The binder covers a mostly helical surface of an MIT domain-containing protein from Lecanorineae. Hydrophobic and charged side chains lie close together on this surface, and a short loop runs alongside them. The binder is an antibody Fv, made of a heavy and a light variable domain.

Target sequence: MASLIYDSRKEILSEALHKAENAVFFDDRGNYADAIRAYGSSCALLGQVMRTTLKSVDRATVETIRTSYIKRIYELQGSLGPMSPRF

Starting antibody: VH: EVQLVESGGGLVQPGGSLRLSCAASGFTFSDYRMNWVRQAPGKGLEWVSYISTFSIIIYYADSVKGRFTISRDNAKNSLYLQMNSLRAEDTAVYYCARKTRPTPKNKLPIGLAYWGQGTLVTVSS VL: DIVMTQSPLSLPVTPGEPASISCRSSQSVLYSNGYTFLDWYLQKPGQSPQLLIYLVSNRLSGVPDRFSGSGSGTDFTLKISRVEAEDVGVYYCMQDLNLRTFGQGTRLEIK

Predicted structure:
């Protein structure tokens, strides 16, 4: 059997997608605290992917997504307001 | 001014294919989730498909799963619906609709506030 | 899928009189954060649908205050306090909690 070269990027990207799915779910429903956490987790995983060797097109795509999520986090943080109860 | 303009409708035989387009203008298209909604002649509204901002999350109504493919090109401000294996019951006006984006000014999750004019698809022998 | 059931399906109204449209969901459309994902749309003759009311009772900007929404759980109501000729069309409720599903529509007509 040929050596199976396990691509840890696929696991990291899969988890980043899962976090993004959760973030969109929370964001669509006005659950902004959980949306911020899920976007943040996705961004961290996408950042790990960006530290690997990628084709220029793939790198640009990941960076665009990550930048957009960071922008969304800041927008949502402005929506929470000071001293908001979190229950 | 927000505008959504559908195109690509027409007459097609059963089993055929069509690709619908929705051209978006007046807003940052890549920031918004998009939907297709259809309406058969004389009938009510039926949600068809949803796509998130970077195509990570895609949903379909059961009636179109496996036959229709939603996509978007954010560089071209365009939403697409590839319709394959068309059936008579797919005859409808197809609308694209924009999901509202909550902001610090208005944080409520608002539904589908902007719709195109629609494009007619007729599936007939 | 969450089924949305409207009644009546046809509603003739004398101008100046109130109108009431009911919508029932097959299951709760309440999310754990307290939002209830029930919207109302109007489709005027020959036009695209337009959003009127979101989250049960919130009027979209520009919607007249004669339109009001209420309800909870699975039972929802759209009321028009004084129907005007421009209100003619088909009214749809929609749930936005789990995918999206519309009611069958209620056709409002002037007698």
């Amino acid at each position: 059997m040929a050596s199976l070269i396990y691509d840890s990027r696929k696991e990291i990207l899969s988890e980043a997608l899962h976090k993004a799915e959760n973030a969109v779910f929370f964001d669509d429903r006005g659950n902004y605290a959980d949306a911020i956490r899920a976007y943040g987790s996705s961004c961290a995983l996408l950042g790990q992917v960006m530290r690997t060797t990628l084709k220029s097109v793939d790198r640009a795509t990941v960076e665009t997504i990550r930048t957009s999520y960071i922008k969304r986090i800041y927008e949502l943080q402005g929506s929470l307001g000071p001293m908001s109860p979190r229950f | 001014e927000v505008q959504l303009v559908e195109s690509g409708g027409g007459l097609v035989q059963p089993g055929g294919s069509l690709r619908l387009s929705c051209a978006a203008s007046g807003f940052t298209f890549s920031d918004y989730r998009m939907n297709w909604v259809r309406q058969a002649p004389g009938k009510g509204l039926e949600w068809v498909s949803y796509i998130s901002t970077f195509s990570i999350i895609i949903y379909y109504a059961d009636s179109v799963k496996g036959r229709f493919t939603i996509s978007r090109d954010n560089a071209k401000n365009s939403l697409y619906l590839q319709m394959n294996s068309l059936r008579a019951e797919d005859t409808a006006v197809y609308y694209c609709a924009r999901k509202t984006r909550p902001t610090p000014k208005n944080k409520l999750p608002i539904g589908l506030a902007y719709w195109g004019q629609g494009t007619l698809v007729t599936v007939s022998s | 899928d969450i089924v949305m059931t409207q009644s009546p399906l046809s509603l003739p109204v004398t101008p100046g009189e109130p109108a009431s449209i009911s919508c029932r969901s097959s299951q709760s459309v309440l999310y754990s954060n307290g939002y209830t994902f029930l919207d109302w749309y109007l489709q005027k003759p020959g036009q695209s649908p337009q959003l009127l009311i979101y989250l049960v009772s919130n009027r979209l900007s520009g919607v007249p205050d004669r339109f009001s929404g209420s309800g909870s759980g699975t039972d929802f109501t759209l009321k028009i306090s004084r129907v005007e000729a421009e209100d003619v069309g088909v009214y749809y409720c929609m749930q936005d909690l789990n995918l999206r599903t519309f009611g069958q529509g209620t056709r409002l007509e002037i007698k």

Every structure and binding effect described here is predicted by computer, and none has been measured in a laboratory.

Antibody residues carry the prefix H: or L: for the heavy or light chain, and residues without a prefix belong to the target. Numbering runs sequentially along each chain rather than following an antibody scheme. Each design modifies the incumbent, the best design so far, and is compared with it.

## Design 1: Aliphatic and aromatic side chains

With H:I56V, H:I57V and L:Y31L, the design scores above the starting antibody. In CDR-H2, position 56 gives up L17 and A20 but keeps I65, while position 57 adds A20 to its packing against E21 and V24. The CDR-L1 leucine covers F25 and R29 as the tyrosine does, without its hydrogen bond to N31. Smaller side chains may let the loops settle more closely, though no single replacement can be credited. This design becomes the incumbent.

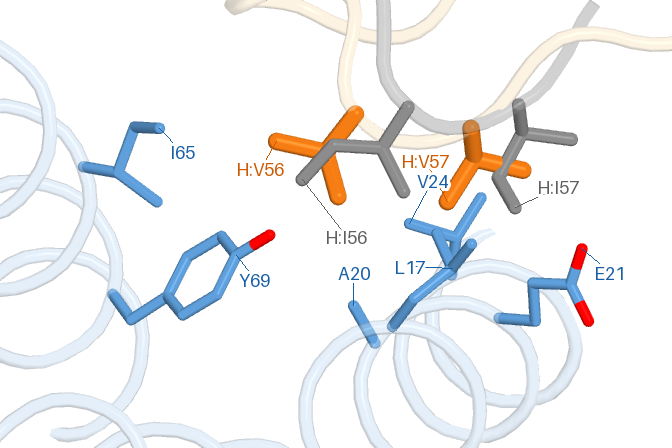
H:I56V and H:I57V beside L17, A20, E21, V24 and I65, with old side chains in gray, new ones in orange and target residues in blue. These views use one predicted model apiece and draw its polar contacts as dashes; the text counts only contacts that most of the models share.

## Design 2: Polar heavy-chain residues

The combination H:D31G, H:R33M, H:Y50L and L:L31I is computed to be strongly unfavorable. In CDR-H1, glycine loses the salt bridge to K71, and methionine packs on V24, F25 and D28 but cannot reproduce arginine's salt bridges to D27 and D28. H:L50 has no hydroxyl to offer D28, L:I31 leaves F25 and R29, and the pose shifts. Nonpolar side chains probably make poor partners for this charged patch.

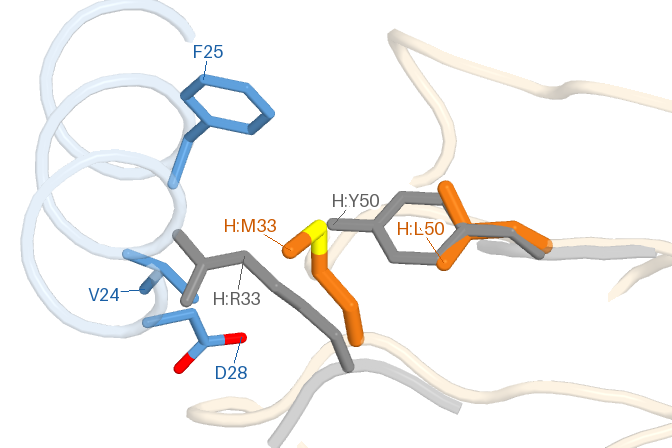
H:R33M and H:Y50L near V24, F25 and D28, with the old binder laid onto the new pose.

## Design 3: The base of CDR-H3, and CDR-L2

H:K99R and L:L60V together are predicted to be advantageous. The lysine only packs against D28, whereas arginine, whose guanidinium group offers more hydrogen-bond donors, also bonds to the D28 backbone. L:60 has no steady target contact before or after, so the arginine is the likelier cause, although it is not tested alone. Both replacements enter the incumbent.

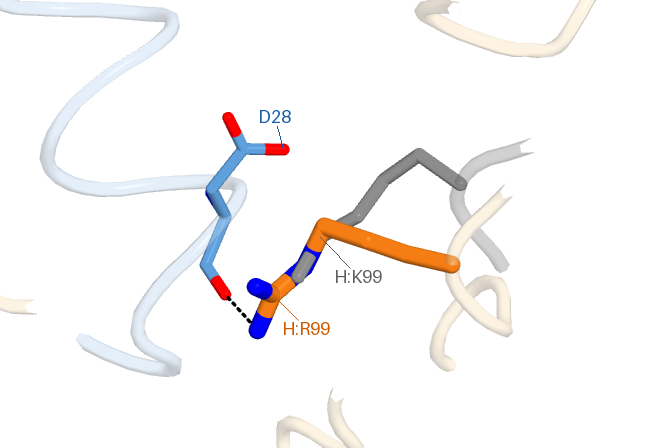
H:K99R next to D28.

## Design 4: Around the target's short loop

A design carrying H:R99N, H:T103H, H:P109N and L:N33H ranks far lower than the incumbent. The shorter H:N99 hardly reaches D28, H:N109 abandons proline's packing on R29 and G30, and L:H33 loses the hydrogen bond to the R29 backbone. H:103 remains marginal. The cumulative loss along D28 to G30 plausibly explains the drop.

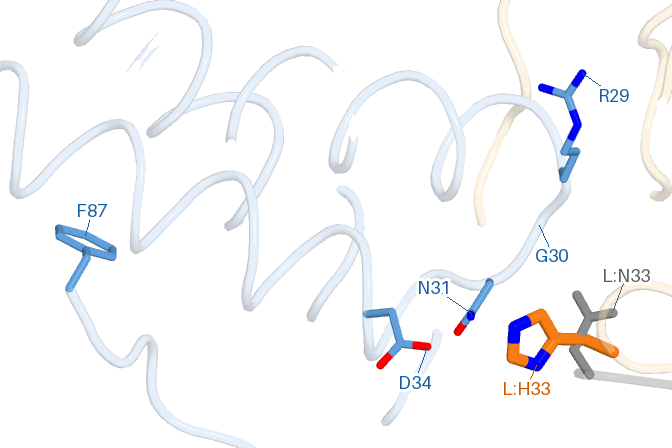
L:N33H near R29, G30 and N31.

## Design 5: Two peripheral positions

H:T100P with L:Y35K is predicted to be harmless, but brings no gain. H:100 makes no steady contact as either residue, and L:35 only grazes R29 and G30 as tyrosine or lysine. With so little contact to change, a level result is unsurprising, and the incumbent stays.

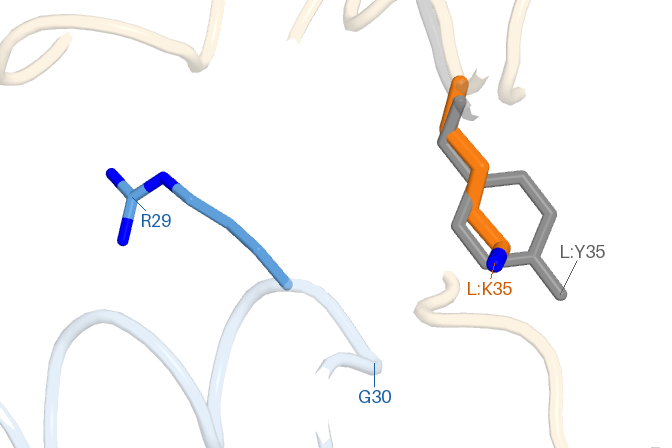
L:Y35K beside R29 and G30.

## Design 6: Both third loops

The pair H:P104L and L:L97I scores below the incumbent. At the tip of CDR-H3, packing moves from S79 to G78. In CDR-L3, isoleucine keeps the backbone hydrogen bond to R29 but loses leucine's contact with F25, perhaps because it branches closer to the backbone. That loss is a reasonable suspect, though removing the proline could also loosen CDR-H3.

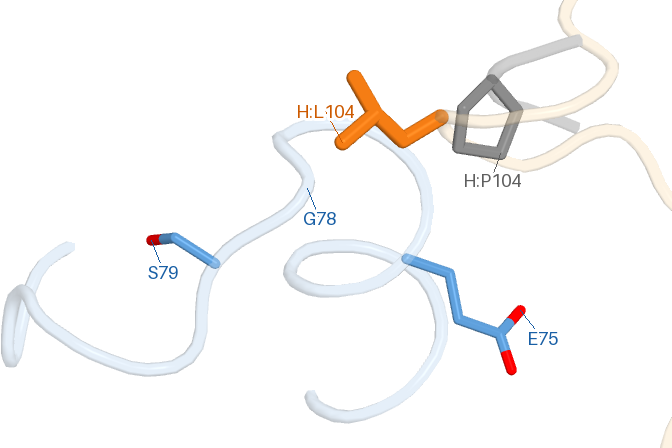
H:P104L near E75, G78 and S79.

## Design 7: CDR-L3 and an acidic residue in CDR-H1

Introducing H:D31E, L:D96S, L:L97F and L:L99F is computed to be unfavorable. Glutamate preserves the salt bridge to K71, so the larger contact changes lie in the light chain. L:S96 loses the salt bridge and backbone hydrogen bond to R29, L:F97 leaves F25 and only brushes R29, and L:F99 finds no steady partner. A weaker hold on R29 and F25 is the likely cost.

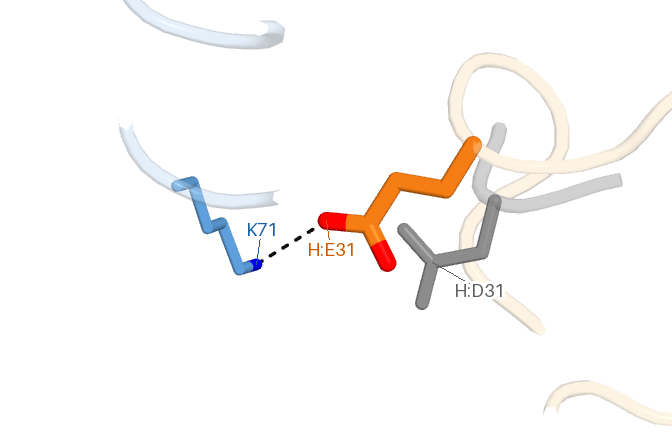
H:D31E beside K71.

## Design 8: Side-chain size in CDR-H2

H:S52Y, H:V56T, H:V57L and L:G34L are jointly predicted to be very damaging. Yet H:Y52 packs on V24 and Y69 and hydrogen-bonds to Y39, H:L57 adds L17, H:T56 keeps I65, and L:L34 reaches N31. Against these gains, L:N33 loses its bond to the R29 backbone. The contacts do not explain so large a fall. Crowding, or strain from replacing a glycine, may contribute.

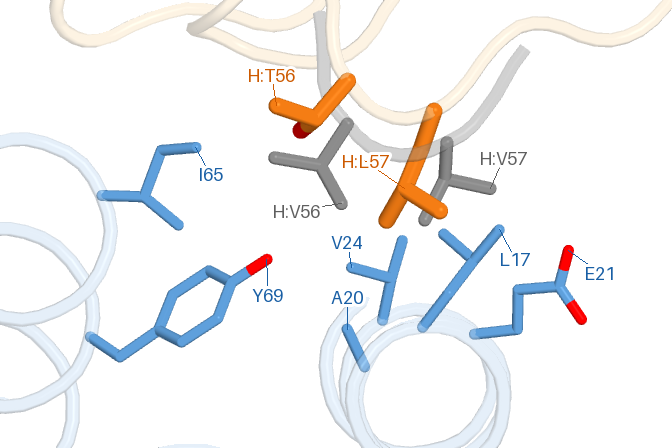
H:V57L and H:V56T near L17, A20, E21, V24 and I65.

## Design 9: Neighbors of D28 and R29

With H:Y50N, L:N33Q, L:F37W and L:L97P, the design scores far below the incumbent. H:N50 loses the hydrogen bond to D28, presumably for lack of reach, and L:Q33 trades the R29 backbone bond for packing on N31. L:W37 still lies against R29, but L:P97 scarcely meets it and leaves F25. The pose shifts and H:R33 loses its salt bridge to D27, which suggests that these contacts support one another.

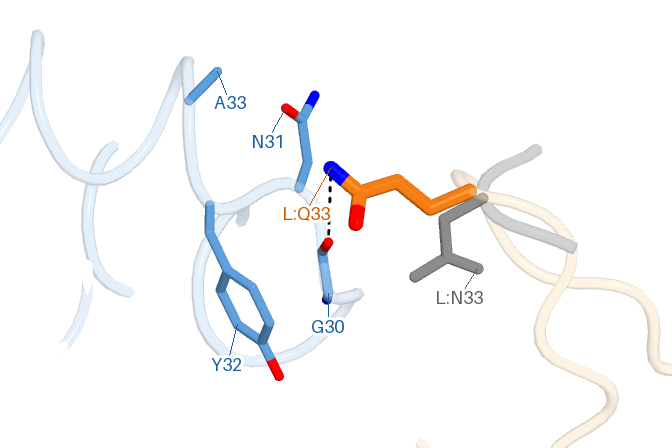
L:N33Q near G30, N31 and Y32, with the old binder laid onto the new pose.

## Design 10: Beside R29 and G30

H:P109F plus L:Y35D is predicted to be severely harmful. Proline packs on R29 and G30, while the larger phenylalanine makes no steady contact, and L:35 remains marginal. The hydrogen bonds from H:K107 to Y32 and from L:N33 to R29 also disappear. As with asparagine in design 4, replacing this proline may disturb the shape of CDR-H3, but neither replacement is tested alone.

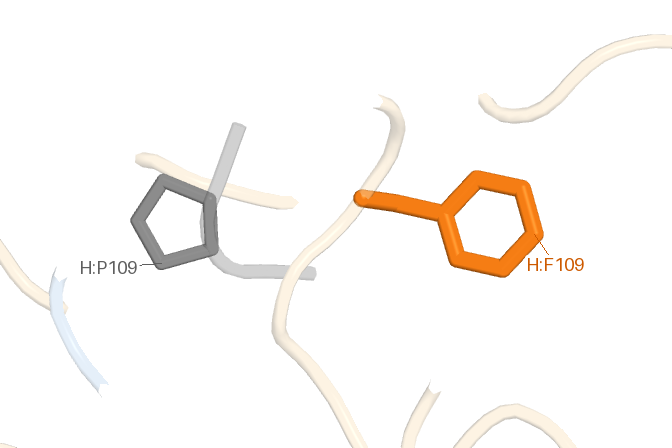
H:P109F, with the old binder laid onto the new pose and no target residue close enough to be drawn.

## Design 11: CDR-H3 and CDR-L1

H:T103D, H:L108G, L:L31Y and L:S32D leave the design ranking level with the incumbent, and none is kept. H:D103 gains a backbone hydrogen bond to Y32, and the restored L:Y31 regains its bond to N31 while still covering F25 and R29. H:108 and L:32 lose only faint contacts. The new bonds may be offset by other changes, such as H:R33 no longer packing on D28.

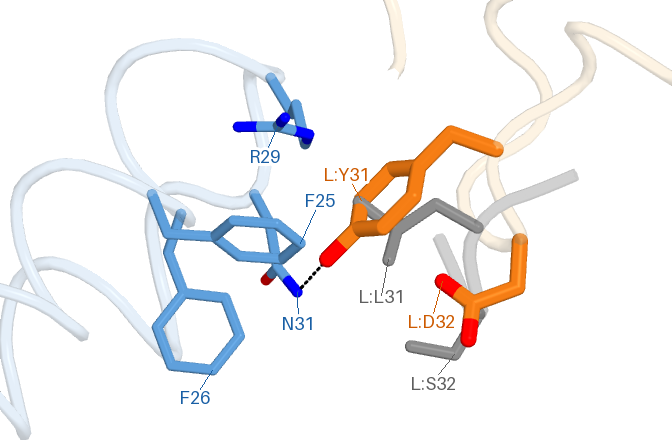
L:L31Y and L:S32D near F25, R29 and N31.

## Design 12: Glutamine replacements

The set H:P104Q, L:F37Q and L:D96Q is predicted to be tolerated, without displacing the incumbent. H:Q104 moves from S79 to G78, as leucine does in design 6, so that change need not be costly. L:Q96 loses the salt bridge to R29 but keeps its backbone hydrogen bond. Compensation may come from L:Q37, which packs on R29 and bonds to its backbone, and from a new salt bridge between H:R99 and D28.

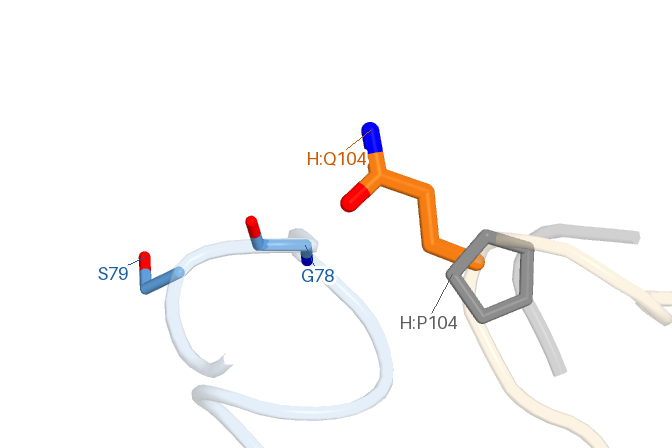
H:P104Q beside G78 and S79.

## Design 13: Polar residues in CDR-H3 and the light chain

Combining H:P102D, H:T103S, L:Y35K and L:N98K yields a design that ranks higher. Proline only packs on Y32, whereas H:D102 also hydrogen-bonds to it and bonds to R72 through its own backbone. H:S103 adds a backbone bond to Y32, while H:K107 loses one. Neither light-chain lysine makes appreciable contact. Since a similar bond from H:103 accompanies no gain in design 11, the aspartate is the leading, though unproven, explanation. All four replacements pass into the incumbent.

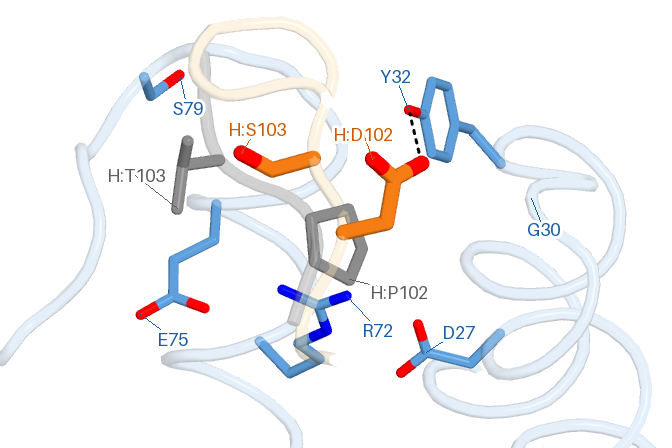
H:P102D and H:T103S near Y32, R72 and E75.

## Design 14: Charge changes in both chains

H:D31L, H:F54D, L:L31R and L:N33E send the design far below the incumbent in the ranking. No reliable pose emerges, so only the old contacts can guide us. Leucine cannot keep the salt bridge to K71, aspartate replaces a ring that packs on T64 and S68, and arginine puts a positive charge where leucine meets F25 and R29. L:N33 has only faint contacts to lose. Several chemical mismatches may be acting together.

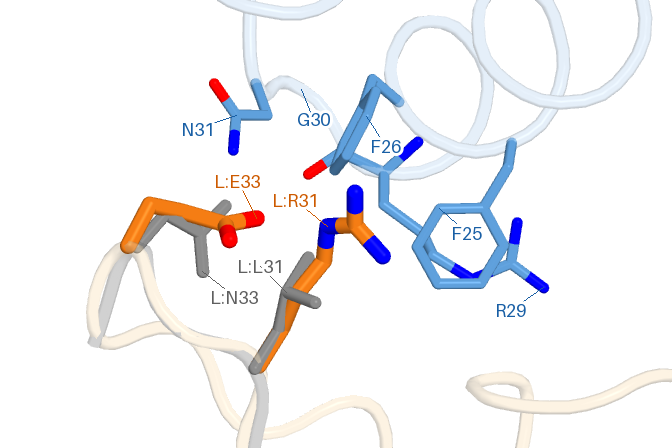
L:L31R and L:N33E near F25, R29 and N31, with the variant laid onto the earlier design's pose.

## Design 15: CDR-H1 and the third loops

Together, H:T28S, H:R33I, H:S103L and L:D96F are computed to be highly unfavorable. H:I33 only skims V24 and loses the salt bridges to D27 and D28, and H:Y50 loses its D28 bond too. H:L103 exchanges the Y32 bond for packing on E75, L:F96 loses the salt bridge to R29, and H:28 stays out of contact. As in design 2, leaving the acidic pair without H:R33 is a probable cause.

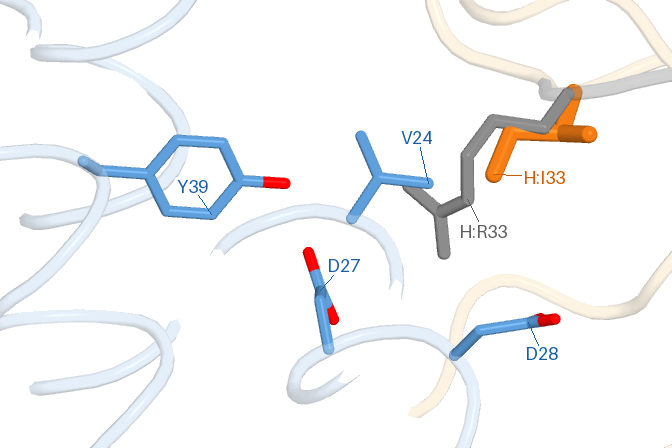
H:R33I near V24, D27, D28 and Y39.

## Design 16: Along CDR-H3

With H:T100P, H:N106K and H:I110L, the design scores about the same as the incumbent, which is retained. H:100 again has no steady contact, H:K106 loses asparagine's packing on P82, and H:L110 packs on R29 just as isoleucine does. L:K35 picks up a bond to the G30 backbone. These small changes appear to matter little or to cancel.

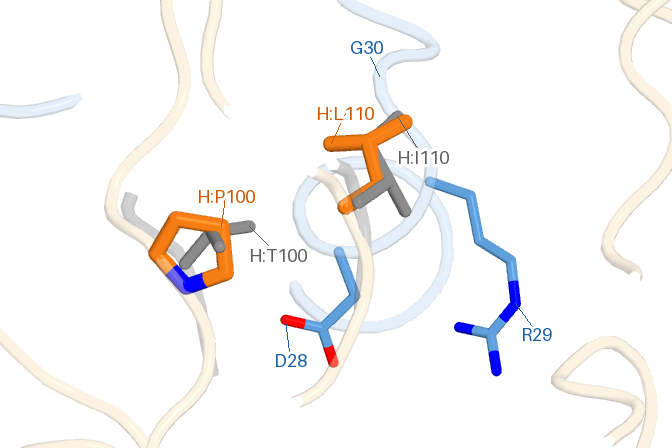
H:I110L and H:T100P near D28, R29 and G30.

## Design 17: Hydrophobic exchanges

H:F54I with H:I110L is computed to be neutral, and neither is adopted. Position 54 moves from T64 and S68 to I65 and Y69, while position 110 keeps R29. An aliphatic side chain apparently finds comparable packing to the aromatic ring on this helix.

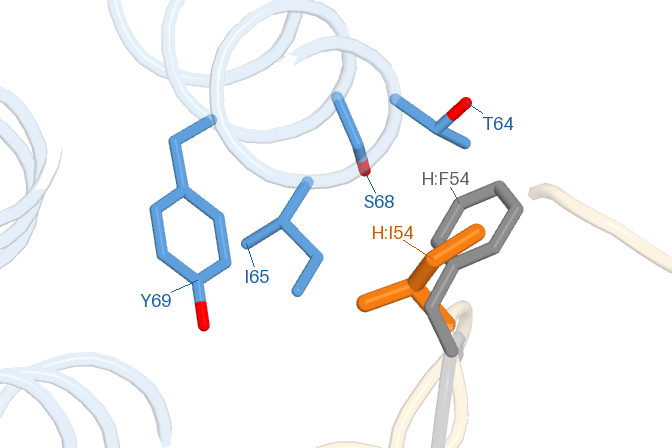
H:F54I beside T64, I65, S68 and Y69.

## The resulting antibody

The best overall is design 13, which scores far above the start and has a confidently predicted interface. It carries H:I56V, H:I57V, H:K99R, H:P102D, H:T103S, L:Y31L, L:Y35K, L:L60V and L:N98K.

Final antibody: VH: EVQLVESGGGLVQPGGSLRLSCAASGFTFSDYRMNWVRQAPGKGLEWVSYISTFSVVIYYADSVKGRFTISRDNAKNSLYLQMNSLRAEDTAVYYCARRTRDSPKNKLPIGLAYWGQGTLVTVSS VL: DIVMTQSPLSLPVTPGEPASISCRSSQSVLLSNGKTFLDWYLQKPGQSPQLLIYLVSNRVSGVPDRFSGSGSGTDFTLKISRVEAEDVGVYYCMQDLKLRTFGQGTRLEIK

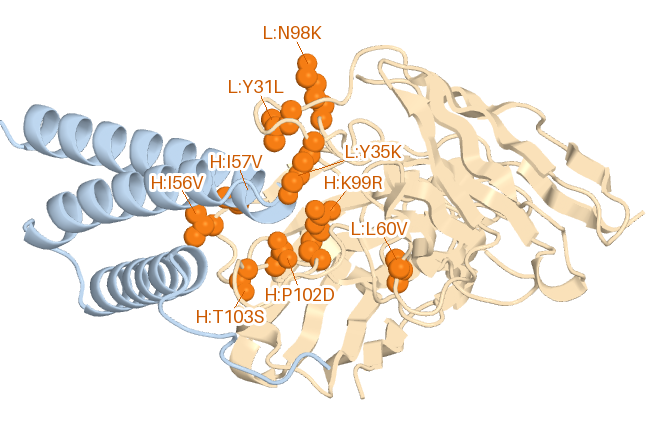
The whole final complex, with the target in pale blue, the binder in pale orange and side chains that differ from the start as orange spheres.

## What this target wants from a binder

The predictions favor a polar center built around D27 and D28. Arginine at H:33 pairs with both, while arginine at H:99 and tyrosine at H:50 engage D28. Nearby, they favor small polar residues at H:102 and H:103 to bond with Y32, and an acidic residue at H:31 facing K71.

Around that center, the modelled interface prefers modest hydrophobic side chains: valines at H:56 and H:57 against I65, A20 and V24, phenylalanine or isoleucine at H:54, and leucine at L:97 against F25. Leucine or tyrosine at L:31 covers F25 and R29. R29 is also held by packing from L:37 and H:110 and by a bond from the L:96 backbone, although its salt bridge to L:96 can be lost when other contacts form.

The predictions argue against nonpolar replacements at H:33, shortening H:50 or H:99, replacing H:P109, and adding bulk to CDR-H2 simply to gain contact. Because every design changes several residues, these lessons are firmer for groups of positions than for any single replacement.